# A nanobody against a carrier domain, one mutation at a time

A phenylalanine on the surface of a small helical protein is the landmark of this site: four residues of the starting nanobody rest against it. The protein is a carrier domain from Paenibacillus, of the family that holds its chemical cargo on a long, flexible arm. The structures and binding effects described here are plausible, but all of them were computed and none was measured.

Target sequence: MNRDEEYIQATVMELIRKNGALPSVEQKETLQAADLNRTLTEWGVNSFRALYLLYDLEEVFRVQIPDNCLTPETFESPLTIINCLKVLLNDKAIS

Starting nanobody: DVQLVESGGGLVQPGGSLRLSCAASESISGLRDMAWYRQGPGEQRELVAVIISSFLIAYADSVKGRFTISRDNAKNMVYLLMSNLRPEDTAVYYCNRFNGTPWGQGTQVTVSS

Here is the predicted structure of the unmutated complex.
């Protein structure tokens, strides 16, 4: 995983922990691959918490997530969010 | 700067249904997020439902499974279909952009036995 991907992953997980309802998970020091595939609900991010996560993601990454990424599939897990952001940030850098 | 006018409220018995409407003064097709709020007697205004674009929808836990938010960009309308209404749903209901201002007059919903 390159340095840009590590930054995106770390930042997304920080924002998921901020908006989640699982404080014990917030203190986990080491993320494993299986953690990225858990649902946002398993991270305690559901209902309006997912909305607040969306706005935090846009603020921190300085992007506006387009309609084709504003789907339940994109917000299923940390990994699906990370993959969407990798595409958006690559497009922003090319532009 | 978008003016929003709420309507469709009224008096209804518990278990009843109402459809609230929100008419916008200008096109909402470019407004990504629209929301319904409510304010009960002596309470703070609370978020009830949000629709982001046409696909991401979130509800307050208290209304999940009973309320449905939708939007019709061609008609510049946002809707809240409320079913299986309870006395605790009694409130003035407001439509706005998420975190938008200013607020409209709202539409009163009263659920009484």
């Amino acid at each position: 995983m390159n340095r840009d991907e590590e930054y995106i992953q770390a930042t997304v997980m920080e924002l998921i922990r901020k908006n989640g309802a699982l404080p014990s998970v917030e203190q986990k020091e080491t993320l494993q691959a299986a953690d990225l595939n858990r649902t946002l609900t398993e991270w305690g991010v559901n209902s309006f918490r997912a909305l607040y996560l969306l706005y935090d993601l846009e603020e921190v990454f300085r992007v506006q997530i387009p309609d084709n990424c504003l789907t339940p599939e994109t917000f299923e897990s940390p990994l699906t969010i990370i993959n969407c952001l990798k595409v958006l940030l690559n497009d922003k850098a090319i532009s | 700067d978008v003016q929003l006018v709420e309507s469709g409220g009224g008096l209804v018995q518990p278990g009843g249904s109402l459809r609230l409407s929100c008419a916008a003064s200008e096109s909402i097709s470019g407004l990504r997020d629209m929301a319904w709020y409510r304010q009960g007697p002596g309470e703070q205004r609370e978020l009830v439902a949000v629709i982001i674009s046409s696909f991401l929808i979130a509800y307050a836990d208290s209304v999940k499974g009973r309320f449905t938010i939708s939007r019709d960009n061609a008609k510049n309308m946002v809707y809240l279909l409320m079913s299986n209404l309870r006395p605790e749903d009694t409130a003035v209901y407001y439509c706005n952009r998420f975190n938008g201002t200013p607020w409209g007059q709202g539409t009163q919903v009263t659920v009484s036995s």

The landmark is the target's F48, met by the binder's L47, V50, A58 and A60. Beyond it, the target's L51, L54, L70 and F75 offer more greasy surface, with the acids E58 and D67 nearby. In the starting model, the binder's R32 formed a salt bridge with E58, D33 hydrogen-bonded to Y55, and S53 hydrogen-bonded to D67. The second CDR loop, roughly residues 50 to 59, supplied most of the contacts, and F98 in the third lay against L51, Y52 and Y55. Each round below changed one or two binder residues in the best design so far.

Round 1. The mutation L56→I, in the second CDR loop, was predicted to be advantageous, and it was carried forward. L56 had rested on the target's L70, T71, P72 and F75, while I56 kept no lasting contact of its own. Its neighbors made up some of the loss: I52 reached L70, and F55 met L70 and T71. That handover may have helped, though the contacts don't fully explain the gain.

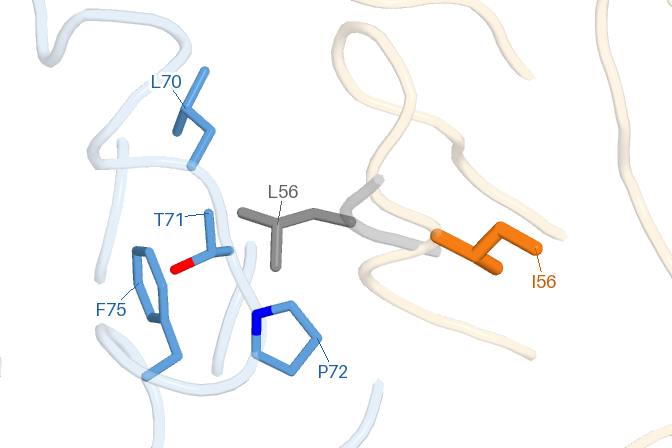
L56→I on the binder, with the old side chain in gray, the new one in orange, and the target's L70, T71, P72 and F75 in blue. Each close-up shows one of several predicted models, with close polar atoms joined by dashes; the text goes by what most predictions agree on, which may be fewer bonds.

Round 2. Next came I52→V, in the same loop. It too was predicted to be advantageous and became the best design so far. I52 had touched the target's L51, L54 and L70, and the slightly smaller V52 kept L54 and L70 but gave up L51. Valine is still greasy, so it suits this patch, but the contacts don't show why it should do better than isoleucine.

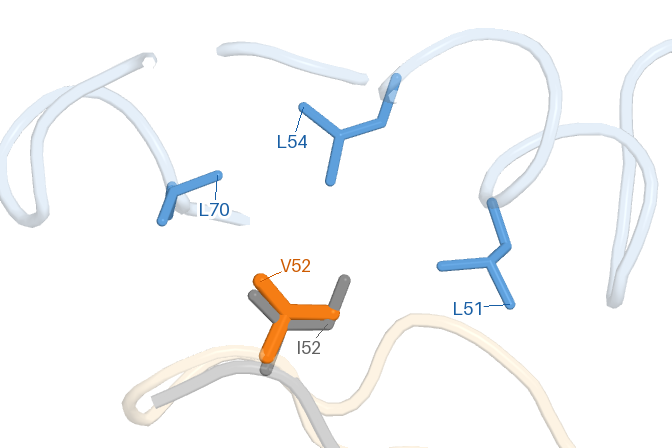
I52→V beside the target's L51, L54 and L70.

Round 3. I57→L was predicted to be damaging, so the design from round 2 stood. I57 had lain against the target's A50, L51 and L54, and L57 held none of them steadily. V52 also lost L54, and F55 lost L70 and T71. Leucine is as greasy as isoleucine and the same size, so the likely issue is its different shape.

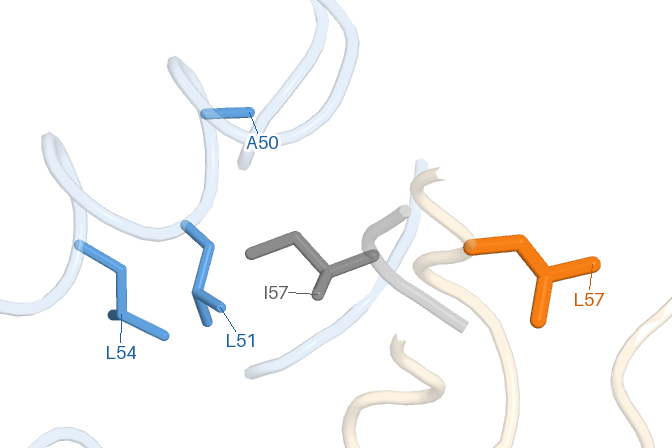
I57→L near the target's A50, L51 and L54.

Round 4. V52→S put a small polar side chain where valine had been, and was predicted to be strongly damaging. It was dropped. V52 had covered the target's L54 and L70, while S52 made no lasting contact, and I57 lost its hold on A50 and L54. Serine probably offers too little greasy surface for this spot.

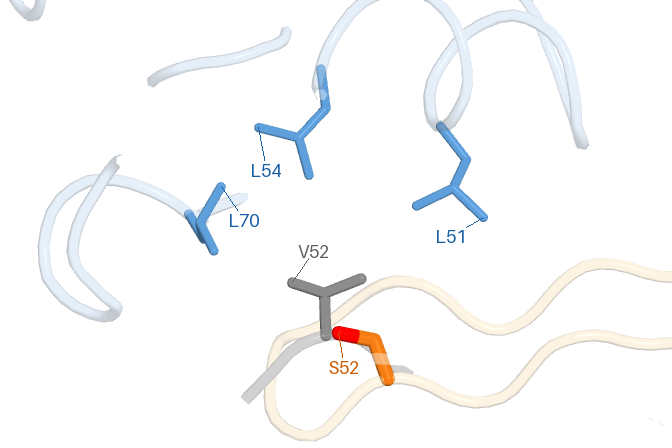
V52→S facing the target's L51, L54 and L70.

Round 5. Two mutations came together, S53→R and F55→W, and the pair was predicted to be damaging, leaving the best design unchanged. On paper there were gains: R53 replaced a hydrogen bond to the target's D67 with a salt bridge, and the side chain of W55 hydrogen-bonded to the backbone of L70. But F55 had rested on L70, T71, P72 and F75, whereas W55 packed only against D67. D33 lost contact with Y55, V52 with L54, and I57 with A50. The new charge pairing apparently didn't make up for the lost greasy contact, and the pair can't be split into separate effects.

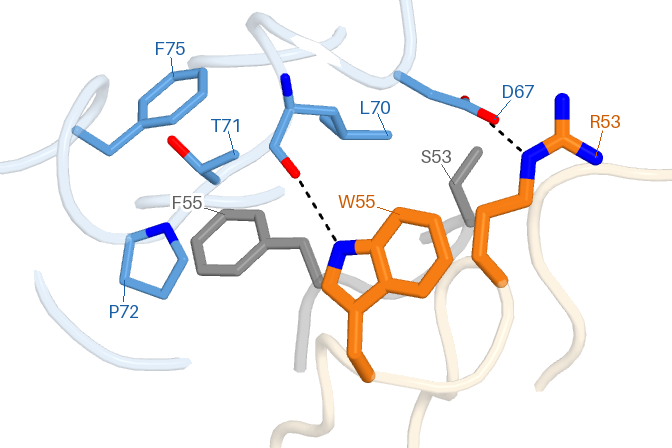
S53→R and F55→W with the target's D67, L70, T71, P72 and F75.

Round 6. The same two positions changed again, this time to S53→G and F55→D. This pair was also predicted to be damaging and was not kept. G53 has no side chain to replace the serine's hydrogen bond to D67, and D55 only grazed L70 and P72. I56 picked up L70 and T71, but V52 lost L54, and I57 lost A50 and L51. A charged aspartate is a poor stand-in for an aromatic ring on a greasy surface, though the share of each mutation is unknown.

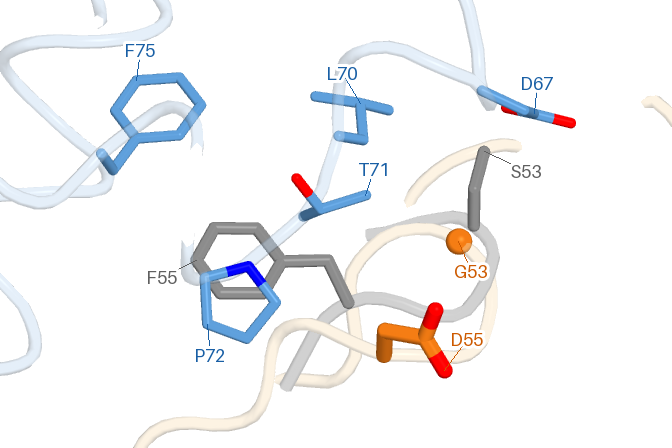
S53→G and F55→D with the target's D67, L70, T71, P72 and F75.

Round 7. F55→R, tested alone, was predicted to be strongly damaging, and the best design so far stayed put. R55 made only glancing contact with the target's L70, T71 and P72, and lost F75. I56 gained L70, but V52 let go of both L54 and L70, and I57 of A50. With isoleucine next door, the charged arginine seemingly couldn't replace the greasy cover of the phenylalanine.

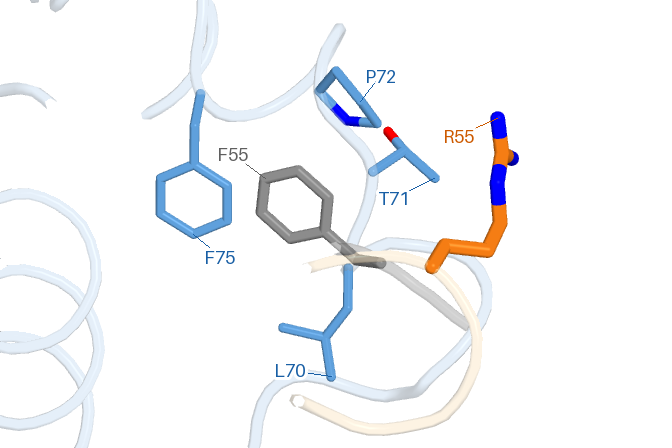
F55→R over the target's L70, T71, P72 and F75.

Round 8. Y59→G, at the far end of the loop, was predicted to be damaging and was set aside. The one listed contact survived: the backbone of residue 59 hydrogen-bonded to the target's S47 both before and after. The contacts therefore don't explain the result. Losing a large aromatic side chain may matter in a way they don't capture.

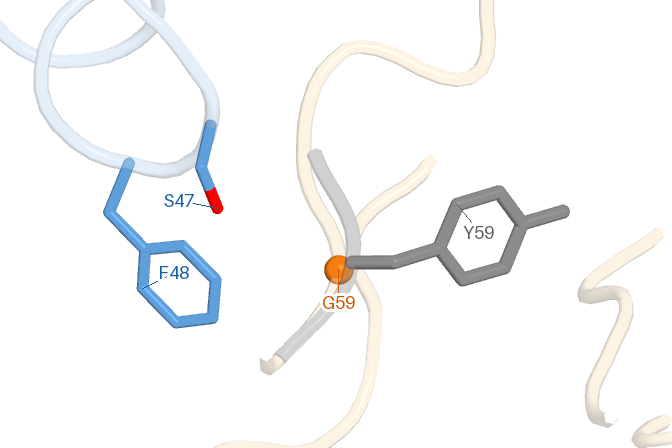
Y59→G near the target's S47 and F48.

Round 9. R32→F, in the first CDR loop, was paired with I57→V in the second. Together they were predicted to be strongly damaging, and neither was kept. R32 had bridged to the target's E58, and I57 had covered A50, L51 and L54. The model settled on no reliable placement for the new pair, so new contacts can't be compared. Phenylalanine has no charge to offer E58, which may be part of the problem, but the effects of the two mutations remain tangled.

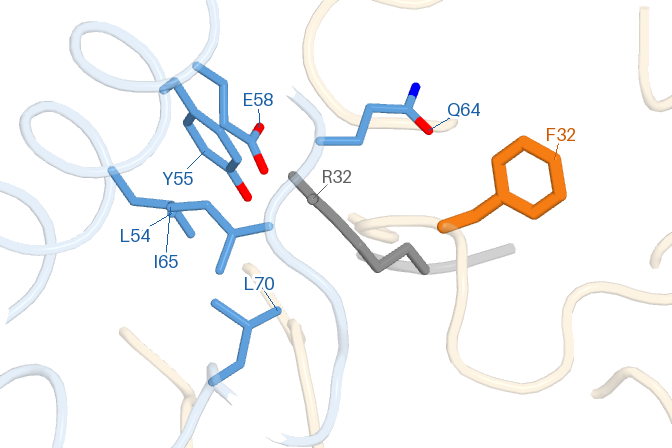
R32→F near the target's L54, Y55, E58, Q64, I65 and L70.

Round 10. F55→R returned, now alongside I56→F. This pair was predicted to be advantageous and became the best design so far. R55 formed a salt bridge with the target's E73 and lay against T71 and P72. F56, where isoleucine had held nothing steadily, covered A50, L51, L54, L70 and F75. I57 gave up its contacts with A50, L51 and L54, but F56 now covered all three. Since R55 without F56 fared badly in round 7, the likely reading is that arginine needs a large greasy neighbor here. F56 without R55 was not tested.

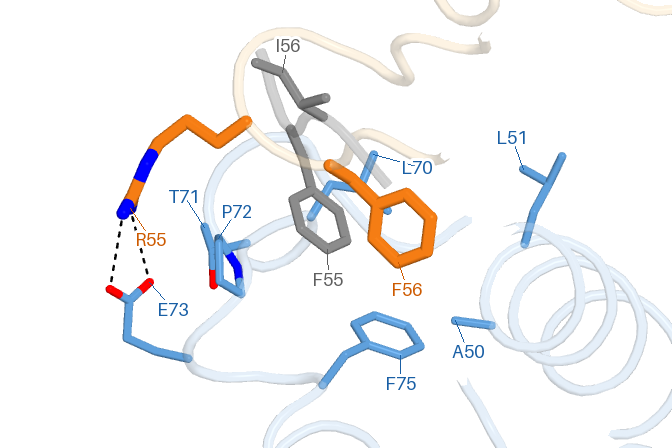
F55→R and I56→F with the target's A50, L51, L70, T71, P72, E73 and F75.

Round 11. D33→I, in the first CDR loop, was predicted to be strongly damaging and was rejected. D33 had hydrogen-bonded to the target's Y55 and rested against it, while I33 merely brushed L51 and L54. R32 found new partners in Q64 and the backbone of I65, but S53 lost L70, R55 lost T71, and F56 lost L51. A greasy side chain can't make the hydrogen bond that aspartate made, which probably counts here.

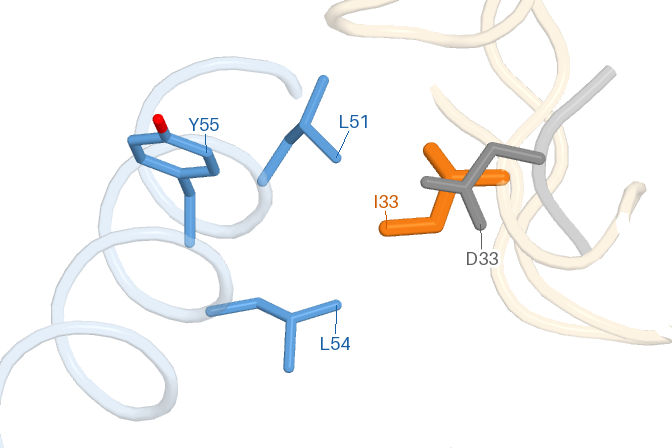
D33→I beside the target's L51, L54 and Y55.

Round 12. F56→I and A58→I were made together and predicted to be strongly damaging, so the round 10 design held. I56 kept only L70 of the five target residues F56 had covered, and V52 lost L54 and L70. I58 still touched S47 and F48, as A58 had. F56→I alone would recreate the design from round 7, which had already fared badly, so losing the large ring is probably enough to do harm. What A58→I added is unknown.

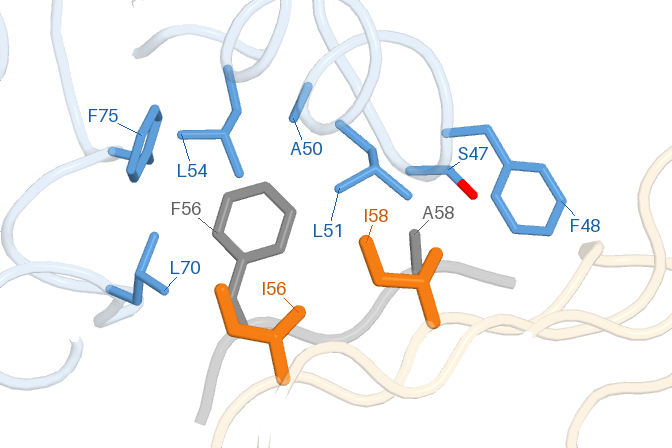
F56→I and A58→I among the target's S47, F48, A50, L51, L54, L70 and F75.

Round 13. A58→G was joined by F98→N, in the third CDR loop. The pair was predicted to be strongly damaging and went no further. G58 barely met F48 and L51, and N98 swapped the phenylalanine's contacts with L51 and Y55 for one with Y52. The whole binder shifted, breaking the salt bridge between R32 and the target's E58 and moving D33's hydrogen bond from Y55 to Y52. Both mutations removed greasy surface, a plausible cause, but neither can be singled out.

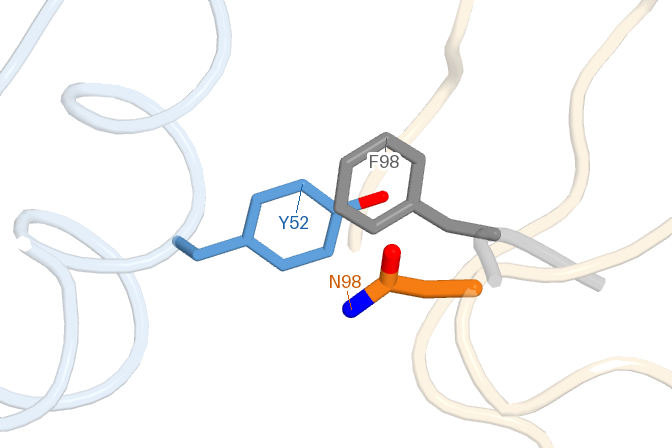
F98→N near the target's Y52, with the old binder laid onto the new pose.

Round 14. V52→Q and S53→W were predicted to be strongly damaging as a pair, and the best design was unchanged. V52 had rested on the target's L54 and L70, and S53 had hydrogen-bonded to D67. No trustworthy arrangement emerged for the replacements, so their contacts can't be judged. Polar glutamine may suit the greasy patch poorly, as serine seemed to in round 4, but the tryptophan could equally be to blame.

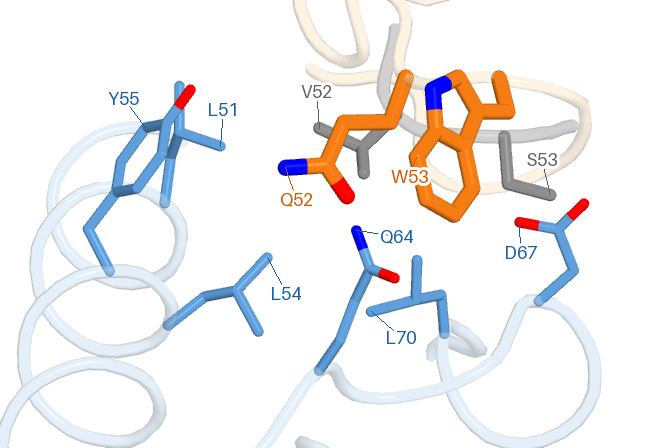
V52→Q and S53→W with the target's L51, L54, Y55, Q64, D67 and L70.

Round 15. V50→I and F56→W, both modest enlargements of greasy side chains, were together predicted to be strongly damaging and were discarded. I50 still met the target's L51, and W56 touched the same five residues as F56. The losses came next door, where V52 left L54 and L70, and S53 left L70. Extra bulk may have disturbed these neighbors, though which mutation did so is unclear.

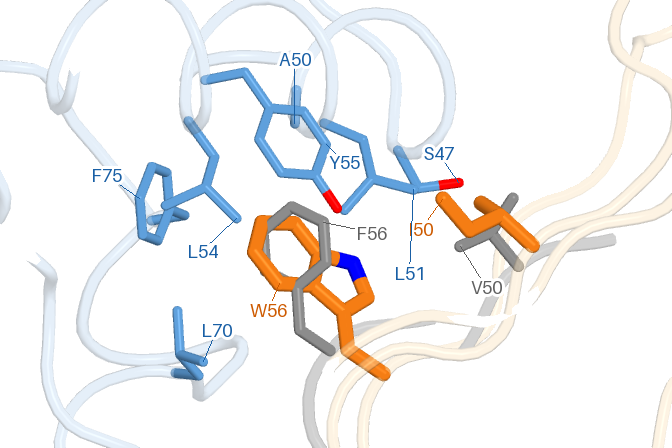
V50→I and F56→W among the target's S47, A50, L51, L54, Y55, L70 and F75.

Round 16. S54→K was predicted to be tolerated, with about the same binding as before, and the best design so far was retained. Neither the serine nor the lysine made a lasting contact with the target, which fits the lack of effect.

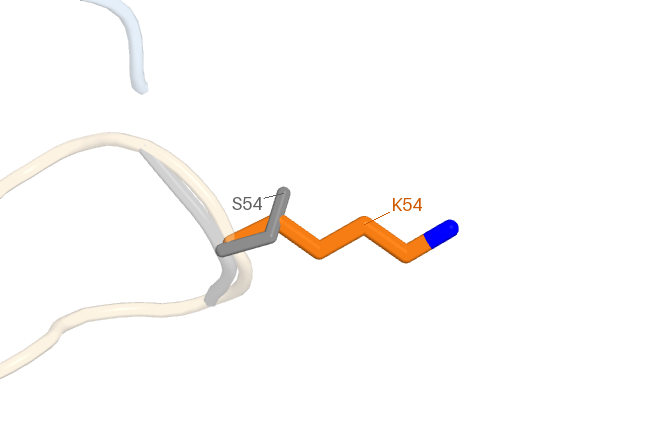
S54→K on the binder, with no target residue close enough to be drawn.

Round 17. R32→S was predicted to be strongly damaging and was not adopted. R32 had formed a salt bridge with the target's E58 and lain against L70, and S32 did neither. V52 also lost L70, and S53 lost its hydrogen bond to D67. Serine is short and uncharged, so it can't replace the salt bridge, the most likely reason for the drop.

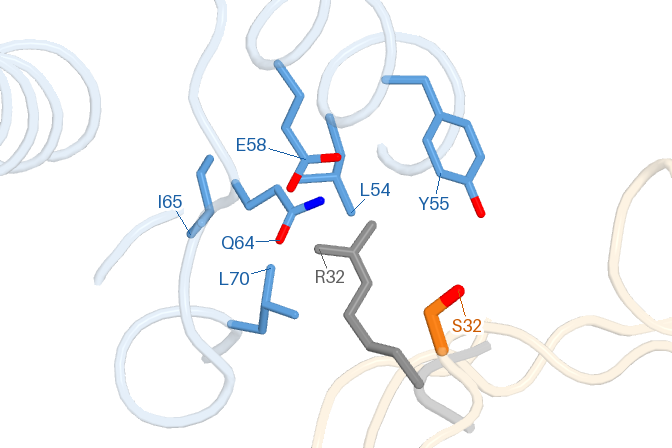
R32→S near the target's L54, Y55, E58, Q64, I65 and L70.

The best design overall was therefore the one from round 10. It differs from the start by I52→V, F55→R and L56→F, and is predicted to bind far better.

Final nanobody: DVQLVESGGGLVQPGGSLRLSCAASESISGLRDMAWYRQGPGEQRELVAVIVSSRFIAYADSVKGRFTISRDNAKNMVYLLMSNLRPEDTAVYYCNRFNGTPWGQGTQVTVSS

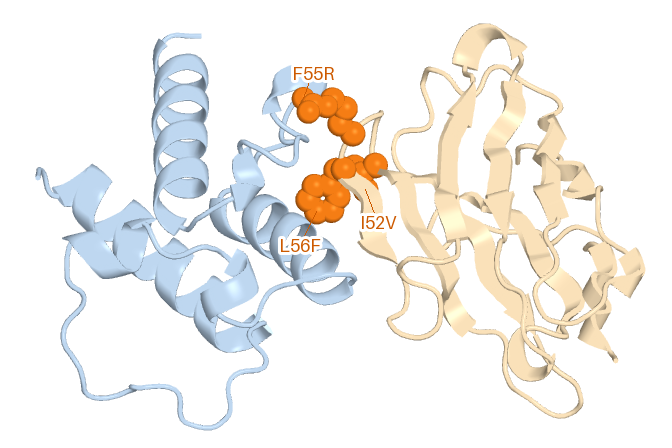
The whole final complex, with the target in pale blue, the binder in pale orange, and the side chains that differ from the start as orange spheres.

## What this target wants from a binder

The predictions favor a greasy center with well-placed charges around it. At position 56, a phenylalanine covering the target's A50, L51, L54, L70 and F75 did best, at least with R55 beside it. Isoleucine in that setting looked poor, and tryptophan failed in company with V50→I. Position 52 favors a compact greasy side chain, valine over isoleucine. Serine there was strongly damaging, and glutamine failed as part of a pair.

At the edges, the predictions favor keeping R32 for the target's E58 and D33 for Y55. Arginine at 55 can reach E73, but it looked good only with F56 next to it. S53 is best left alone for D67, though its replacements were only ever tested in pairs. Y59 also seems worth keeping, for reasons the contacts don't reveal, while position 54 appears free to vary.

The things to avoid are polar side chains against L54 and L70, loss of the charge facing E58, and judging a mutation by its own contacts alone. A58 and F98 deserve caution too, although their changes were never tested singly. Several of the damaging rounds also cost neighboring residues their contacts, so this loop is best designed as a unit.